The target is the bacterial SsrA-binding protein.

Target sequence: MKVITKNRAAFHDYAIEKEYEAGLVLQGCEVKSIKTSHVNIKDSIIILDNRELWIVGMDVPLYEKTSYVLVPGYQPKGRRKILVNKKELAKLSAALDVSGTILLPLELFISKRGRIKIKLGVARLMRKVEKKQILKEKDVKRQMDREIKGMKNI

Starting minibinder sequence: LLRILAMLLRVIRTVVEVAAPGDGYAQRVVDQINKVIDQVDQGTDEKIIEADVKTTIDMMENLKVSDKQYRDILRQLVKILKKVYKKMQ

Here is the predicted structure of the unmutated complex.
Amino acid sequence: MKVITKNRAAFHDYAIEKEYEAGLVLQGCEVKSIKTSHVNIKDSIIILDNRELWIVGMDVPLYEKTSYVLVPGYQPKGRRKILVNKKELAKLSAALDVSGTILLPLELFISKRGRIKIKLGVARLMRKVEKKQILKEKDVKRQMDREIKGMKNI
Amino acid sequence: LLRILAMLLRVIRTVVEVAAPGDGYAQRVVDQINKVIDQVDQGTDEKIIEADVKTTIDMMENLKVSDKQYRDILRQLVKILKKVYKKMQ
């Protein structure tokens, strides 16, 4: 198993609640391009549409040795289908119905069988209590002051 | 959350540019998206960003895309953008 690229920012920026391994539907030229170039998944997201999962925003350049005639109208930033089994699709669908969750690509890798696969993360959107925490810093500071009440500082 | 917003807006911009190349209204959508991305990068007041995200959602809902697959993708992206917008409030 060989890691091609990892979305390291996802683990710092989000609460990743669950991970899934999935396949990708790729043209042969895309497989070669991913194996020979630096593909970035940082600015991509996974959507569920009509019971199908798609990665959007992933840029896969046309493999340099590809005949244009064989792939007319190739879109390097086009959508690509993600393959999961029926049970995992149901779990992902249910997870995405929960308010404040999104599905992110975490890792692109080559399996033991030599196929390009993707690791998906169910990520919770968090305010990080930016509104409550900032506006209620007074309450937090008062709580901290009470926790150190033995100091009796004024 | 603003970092998530900026990432999502960049994805949406990519899809709009692919789905509706050369369309005048789509270009106005891209310009609005770029405006919000710049606001996030510059540290603009969050209330201003929030208002412009709402404008972006409204503009996206009026965008006409002939390709059904891209139209469906954009609808799902707008749903996600709405989730982010609710978290900003």

Every structure and binding outcome here comes from computation, not from experiment.

## Mutant 1: positions 4 and 87

Changing the binder's isoleucine 4 to phenylalanine and lysine 87 to arginine improves predicted binding over the starting design. In helix 1, Ile4 rests against the target's Tyr14 and Leu125, and the larger Phe4 also reaches Ile45 and Ile102, plausibly filling a hydrophobic patch more completely. In helix 4, Arg87 keeps the lysine's contact with target Arg127 and adds a hydrogen bond to the Ser99 backbone and a salt bridge to Glu130, though it lies near the positive charges of Arg124 and Arg127. Neither change can be credited alone, and both are carried forward.

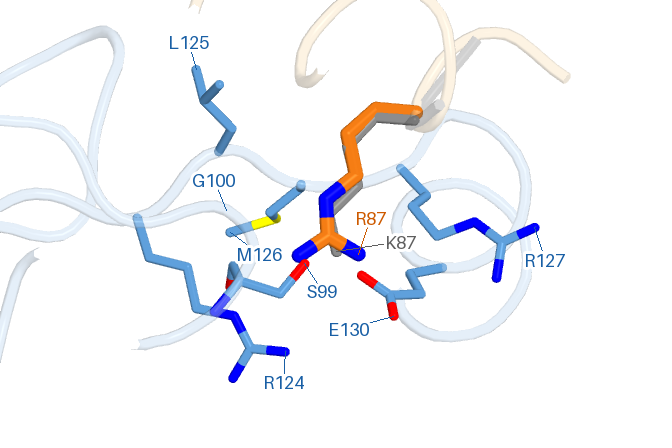
Lysine 87 (gray) to arginine (orange), with target residues including Ser99, Arg124, Arg127 and Glu130 in blue. Only one of the repeated predictions is pictured each time, with dashes for its possible hydrogen bonds; a bond that most other predictions lack is treated as absent in the text.

## Mutant 2: position 7

With methionine 7 changed to glutamate, the complex is predicted to hold far less tightly than with the best design so far. Met7, in helix 1, lies against the target's Asp43. The mutant cannot be placed reliably on the target, but a likely explanation is that glutamate brings one negative charge up against another. Met7 stays.

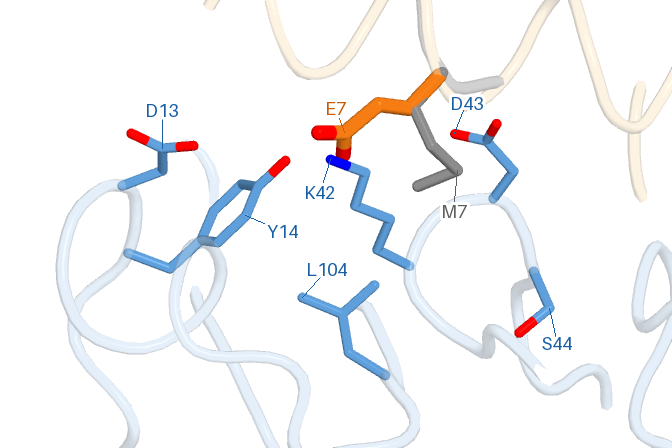
Methionine 7 to glutamate, overlaid on the earlier design's pose, near target Lys42, Asp43 and Ser44.

## Mutant 3: position 73

Once isoleucine 73 is changed to tyrosine, the binder is expected to fall far short of the best design so far. Ile73, in helix 4, nestles among the target's Ile47, Val56 and Arg79. No dependable binding arrangement emerges for the mutant, which suggests that this site cannot accommodate a long aromatic side chain. The change is dropped.

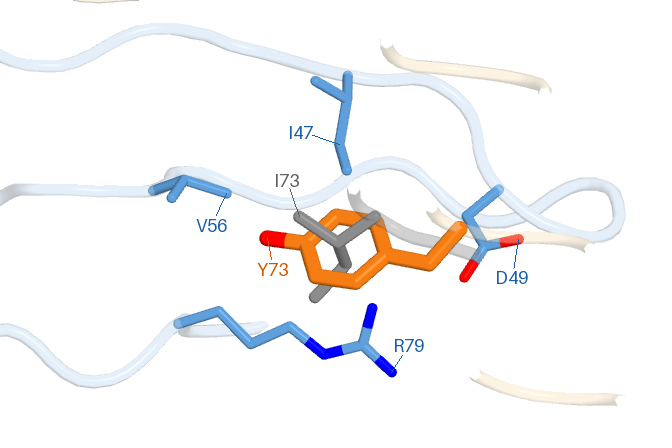
Isoleucine 73 to tyrosine, with target Ile47, Asp49, Val56 and Arg79.

## Mutant 4: position 73

The next change is isoleucine 73 to leucine, and the computed outcome is a steep decline in binding. Isoleucine's contacts with target Ile47, Val56 and Arg79 again give way to an uncertain placement. Leucine is the same size as isoleucine but branches one carbon farther from the backbone, so shape seems to matter here. Leucine is not kept.

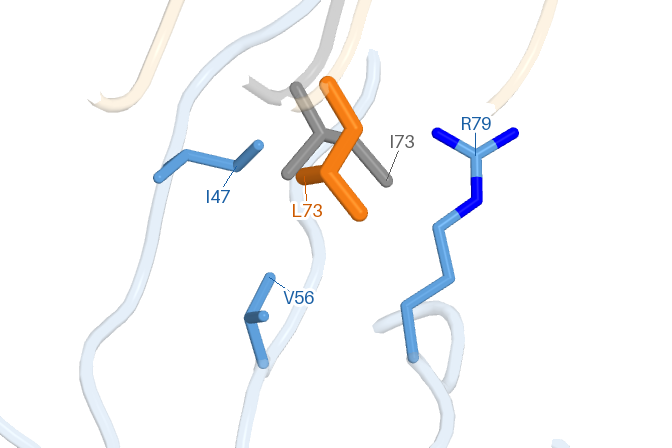
Isoleucine 73 to leucine, with target Ile47, Val56 and Arg79.

## Mutant 5: position 8

Changing leucine 8 to alanine does essentially nothing to predicted binding. Both side chains only graze the target's Ile45 from helix 1, so trimming the leucine probably gives up little. Small shifts elsewhere, including a new contact between binder Phe4 and target Leu104, bring no net benefit, and Leu8 remains.

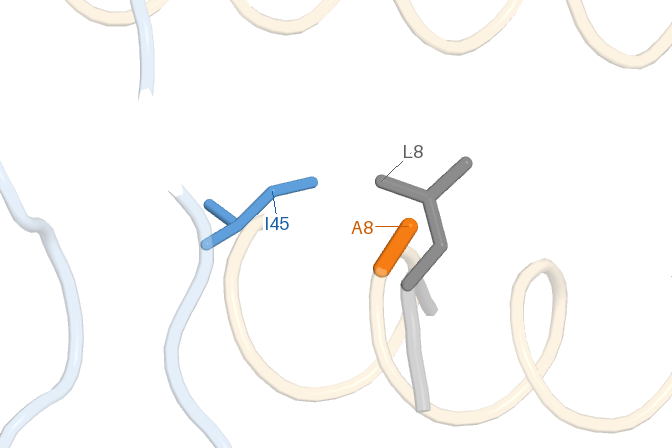
Leucine 8 to alanine, beside target Ile45.

## Mutant 6: position 69

After glutamine 69 is changed to aspartate, the modelled complex is about as tight as that of the best design so far. Gln69, in helix 4, leans on the target's Arg79, and Asp69 adds a salt bridge to that contact. Meanwhile, binder Arg87 loses its salt bridge to target Glu130, so the gain and the loss may cancel. Gln69 is retained.

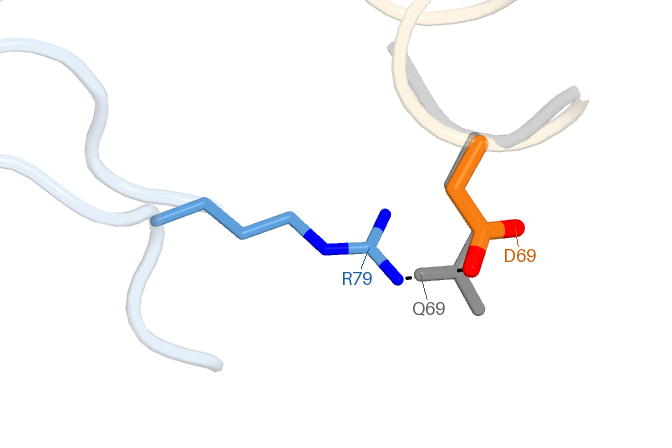
Glutamine 69 to aspartate, beside target Arg79.

## Mutant 7: position 73

With isoleucine 73 changed to threonine, the binder is predicted to outbind the best design so far by a wide margin. Thr73 preserves the contacts with target Ile47 and Val56, and forms a hydrogen bond to Arg79 where isoleucine merely touched it. Binder Leu77 also settles against target Ile47, and binder Leu1 makes a backbone hydrogen bond with target Met126.

Threonine, like isoleucine, branches at the beta carbon, the first of the side chain, whereas leucine and tyrosine do not. A reasonable inference is that the site prefers this shape and rewards a hydroxyl beside the arginine. Thr73 is carried forward.

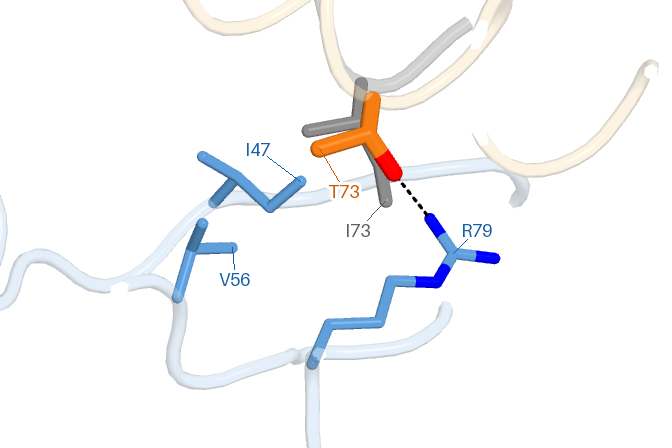
Isoleucine 73 to threonine, with target Ile47, Val56 and Arg79.

## Mutant 8: positions 14 and 87

Two changes are made to the binder: threonine 14 to tyrosine, and arginine 87 back to lysine. The predicted outcome is an improvement. In helix 1, Thr14 touches the target's Lys77, and the longer tyrosine keeps that contact while reaching Gln75 with a hydrogen bond.

Lys87, like the arginine, forms a salt bridge to target Glu130. It rests against Leu125 instead of hydrogen bonding to its backbone, and sits near the positive Arg124. Elsewhere, target Ile45 gains contact with binder Leu8, Val11 and Leu77 but loses Ile80. The tyrosine's hydrogen bond may contribute, although its effect is not isolated. Both changes are kept.

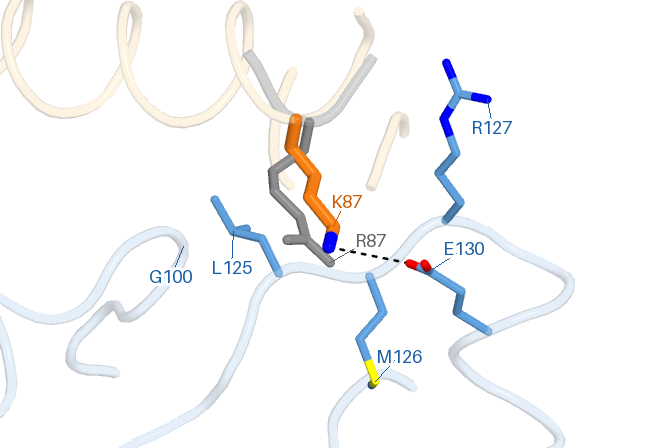
Arginine 87 to lysine, with target residues including Leu125, Arg127 and Glu130.

## Mutant 9: position 11

Changing valine 11 to phenylalanine sharply reduces computed binding relative to the best design so far. Val11, in helix 1, sits against the target's Ile45 and Val56. Phe11 touches both and Gly57 as well, but binder Phe4 loses target Ile45 and Leu104, and binder Leu77 loses target Ile47. The ring probably acts as a wedge, gaining contact locally while lifting other side chains away. Val11 stays.

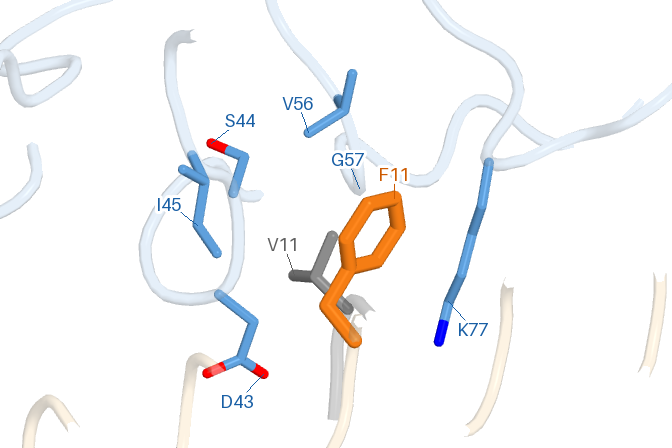
Valine 11 to phenylalanine, with target residues including Ile45, Val56 and Gly57.

## Mutant 10: positions 14 and 69

With the binder's tyrosine 14 changed to tryptophan and glutamine 69 to glutamate, the complex is expected to be about as tight as that of the best design so far. Trp14 lies across the target's Gln75, Lys77 and Gly78 but lacks the tyrosine's hydrogen bond to Gln75, perhaps an even trade. Glu69 touches target Arg79 as glutamine does, without forming a salt bridge. Neither change is adopted.

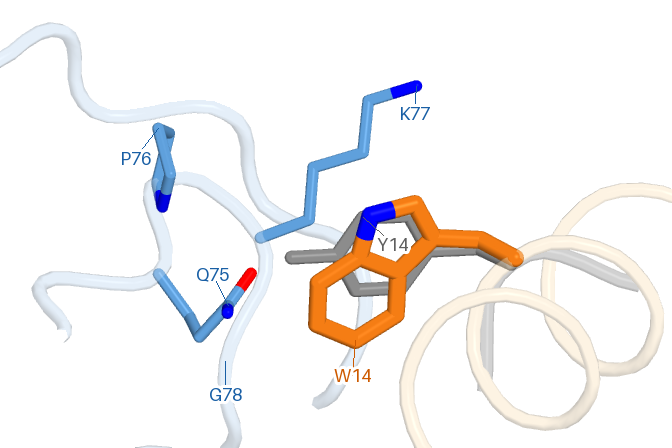
Tyrosine 14 to tryptophan, with target Gln75, Pro76, Lys77 and Gly78.

## Mutant 11: positions 1 and 77

When leucine 1 is changed to tyrosine and leucine 77 to tryptophan, the binder is predicted to trail far behind the best design so far. Leu1, ahead of helix 1, touches the target's Leu125 and Arg127 and pairs with the Met126 backbone. Leu77, in helix 4, meets target Ile45 and Ile47. The mutant has no reliable bound structure. Either larger ring could crowd the interface, and this pair cannot show which matters more. Both leucines remain.

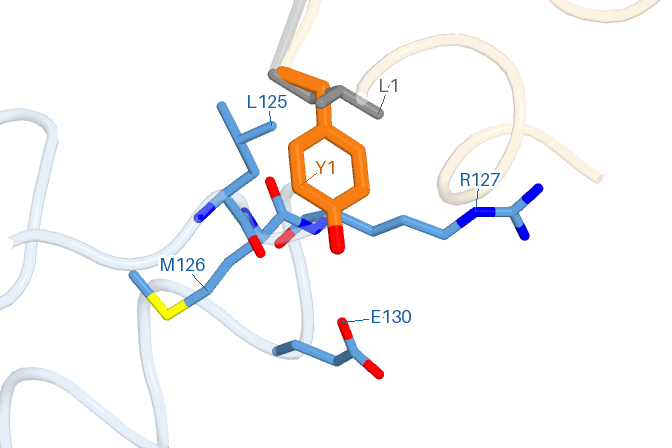
Leucine 1 to tyrosine, overlaid on the earlier design's pose, with target Leu125, Met126, Arg127 and Glu130.

## Mutant 12: position 3

Here the change is arginine 3 to aspartate, and the result is better predicted binding. Arg3, at the start of helix 1, forms a salt bridge with the target's Asp13. Asp3 puts a negative charge near that residue instead, which alone should be unfavorable.

However, the backbones of binder Leu1, Asp3 and Phe4 now hydrogen bond to target Asp13, and Phe4 also rests against it. The first turn of a helix has free backbone NH groups that suit a carboxylate, so Asp13 may be capping the helix. This apparently outweighs losing both the salt bridge and the contacts of binder Met7, Leu8 and Val11 with target Ile45. Asp3 is carried forward.

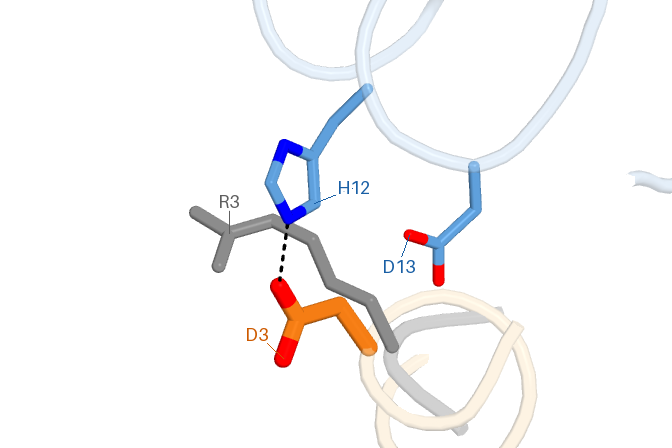
Arginine 3 to aspartate, with target His12 and Asp13.

## Mutant 13: position 83

Changing lysine 83 to phenylalanine reduces predicted binding. From helix 4, Lys83 donates hydrogen bonds to the backbone of the target's Leu96 and Thr101. Phenylalanine's side chain has no donor and finds no lasting contact. The backbone hydrogen bonds from binder Leu1, Asp3 and Phe4 to target Asp13 also disappear, suggesting that the lysine helps position the whole binder. Lys83 stays.

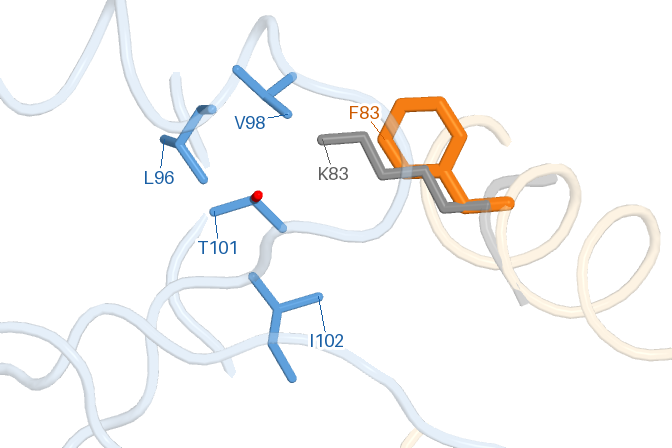
Lysine 83 to phenylalanine, with target Leu96, Val98, Thr101 and Ile102.

## Mutant 14: positions 1 and 75

With leucine 1 changed to tyrosine and arginine 75 to lysine, the modelled complex is less tight than that of the best design so far. Tyr1 exchanges leucine's contacts with target Asp13 and Leu125 for a backbone hydrogen bond with Met126 and contact with Arg127. Binder Asp3 and Phe4 lose their hydrogen bonds to Asp13 too, although helix 1 regains contacts with target Ile45. Position 75, in helix 4, has no consistent target contact in either form, making the tyrosine the likelier, though unproven, cause. Both changes are dropped.

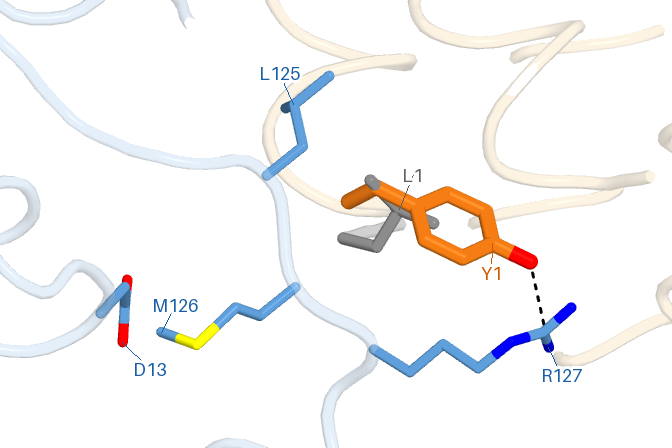
Leucine 1 to tyrosine, with target Asp13, Leu125, Met126 and Arg127.

## Mutant 15: positions 2 and 77

After leucine 2 and leucine 77 are each changed to alanine, the binder is expected to roughly match the best design so far. Leu2 makes a backbone hydrogen bond to target Asp13 and Leu77 lies against target Ile47, whereas the alanines only brush the target. Binder Phe4 and Ile80 lose target Ile45, but Met7 and Leu8 pick it up, which may compensate. The leucines are retained.

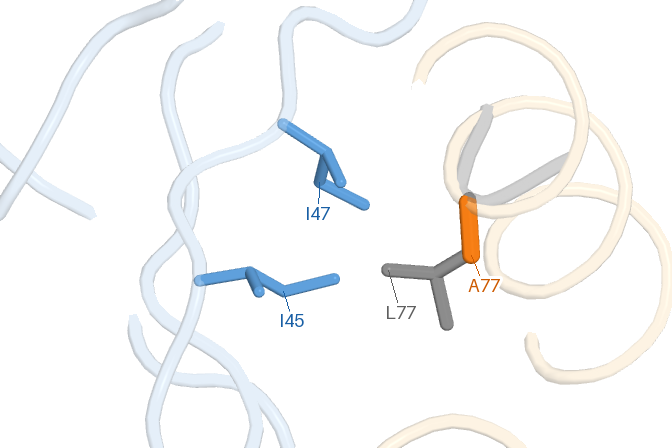
Leucine 77 to alanine, with target Ile45 and Ile47.

## The resulting design

The overall best is mutant 12, which has a confidently modelled interface and far better predicted binding than the start. It carries Asp3, Phe4, Tyr14 and Thr73, with position 87 back at lysine.

Final sequence: LLDFLAMLLRVIRYVVEVAAPGDGYAQRVVDQINKVIDQVDQGTDEKIIEADVKTTIDMMENLKVSDKQYRDTLRQLVKILKKVYKKMQ

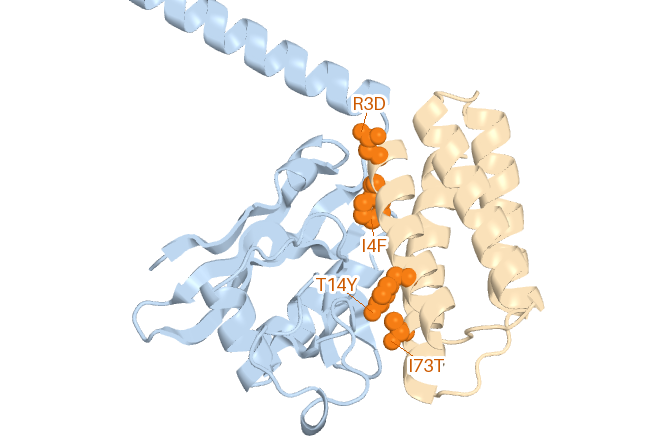
The final complex, with the target pale blue, the binder pale orange and the side chains that differ from the start as orange spheres.

## What the target wants from a binder

The predictions favor a hydrophobic center built from helices 1 and 4, with carefully sized side chains. Binder Phe4 covers the target's Ile45, Ile102, Leu104 and Leu125, a small Val11 meets Val56, and binder Leu77 and Ile80 meet Ile47 and Ile45. The clearest preference is for threonine at position 73, compact and beta-branched, with a hydroxyl for target Arg79.

Around this center, they favor polar anchors: the first turn of helix 1 offering its backbone to target Asp13, and a donor such as Lys83 for the target backbone at Leu96 and Thr101. An aromatic residue at binder position 14 fits beside target Gln75 and Lys77, though, like Phe4, it is never tested alone. Binder Arg10, Glu46 and Lys87 form salt bridges with target Asp43, Arg127 and Glu130, respectively.

Binder positions 2, 8, 69 and 77 tolerate some change without predicted gain. The predictions disfavor a negative charge at 7, a bulky ring at 11, leucine or tyrosine at 73, and phenylalanine at 83. Tyrosine at 1 and tryptophan at 77 also warrant caution, although that evidence comes only from paired changes.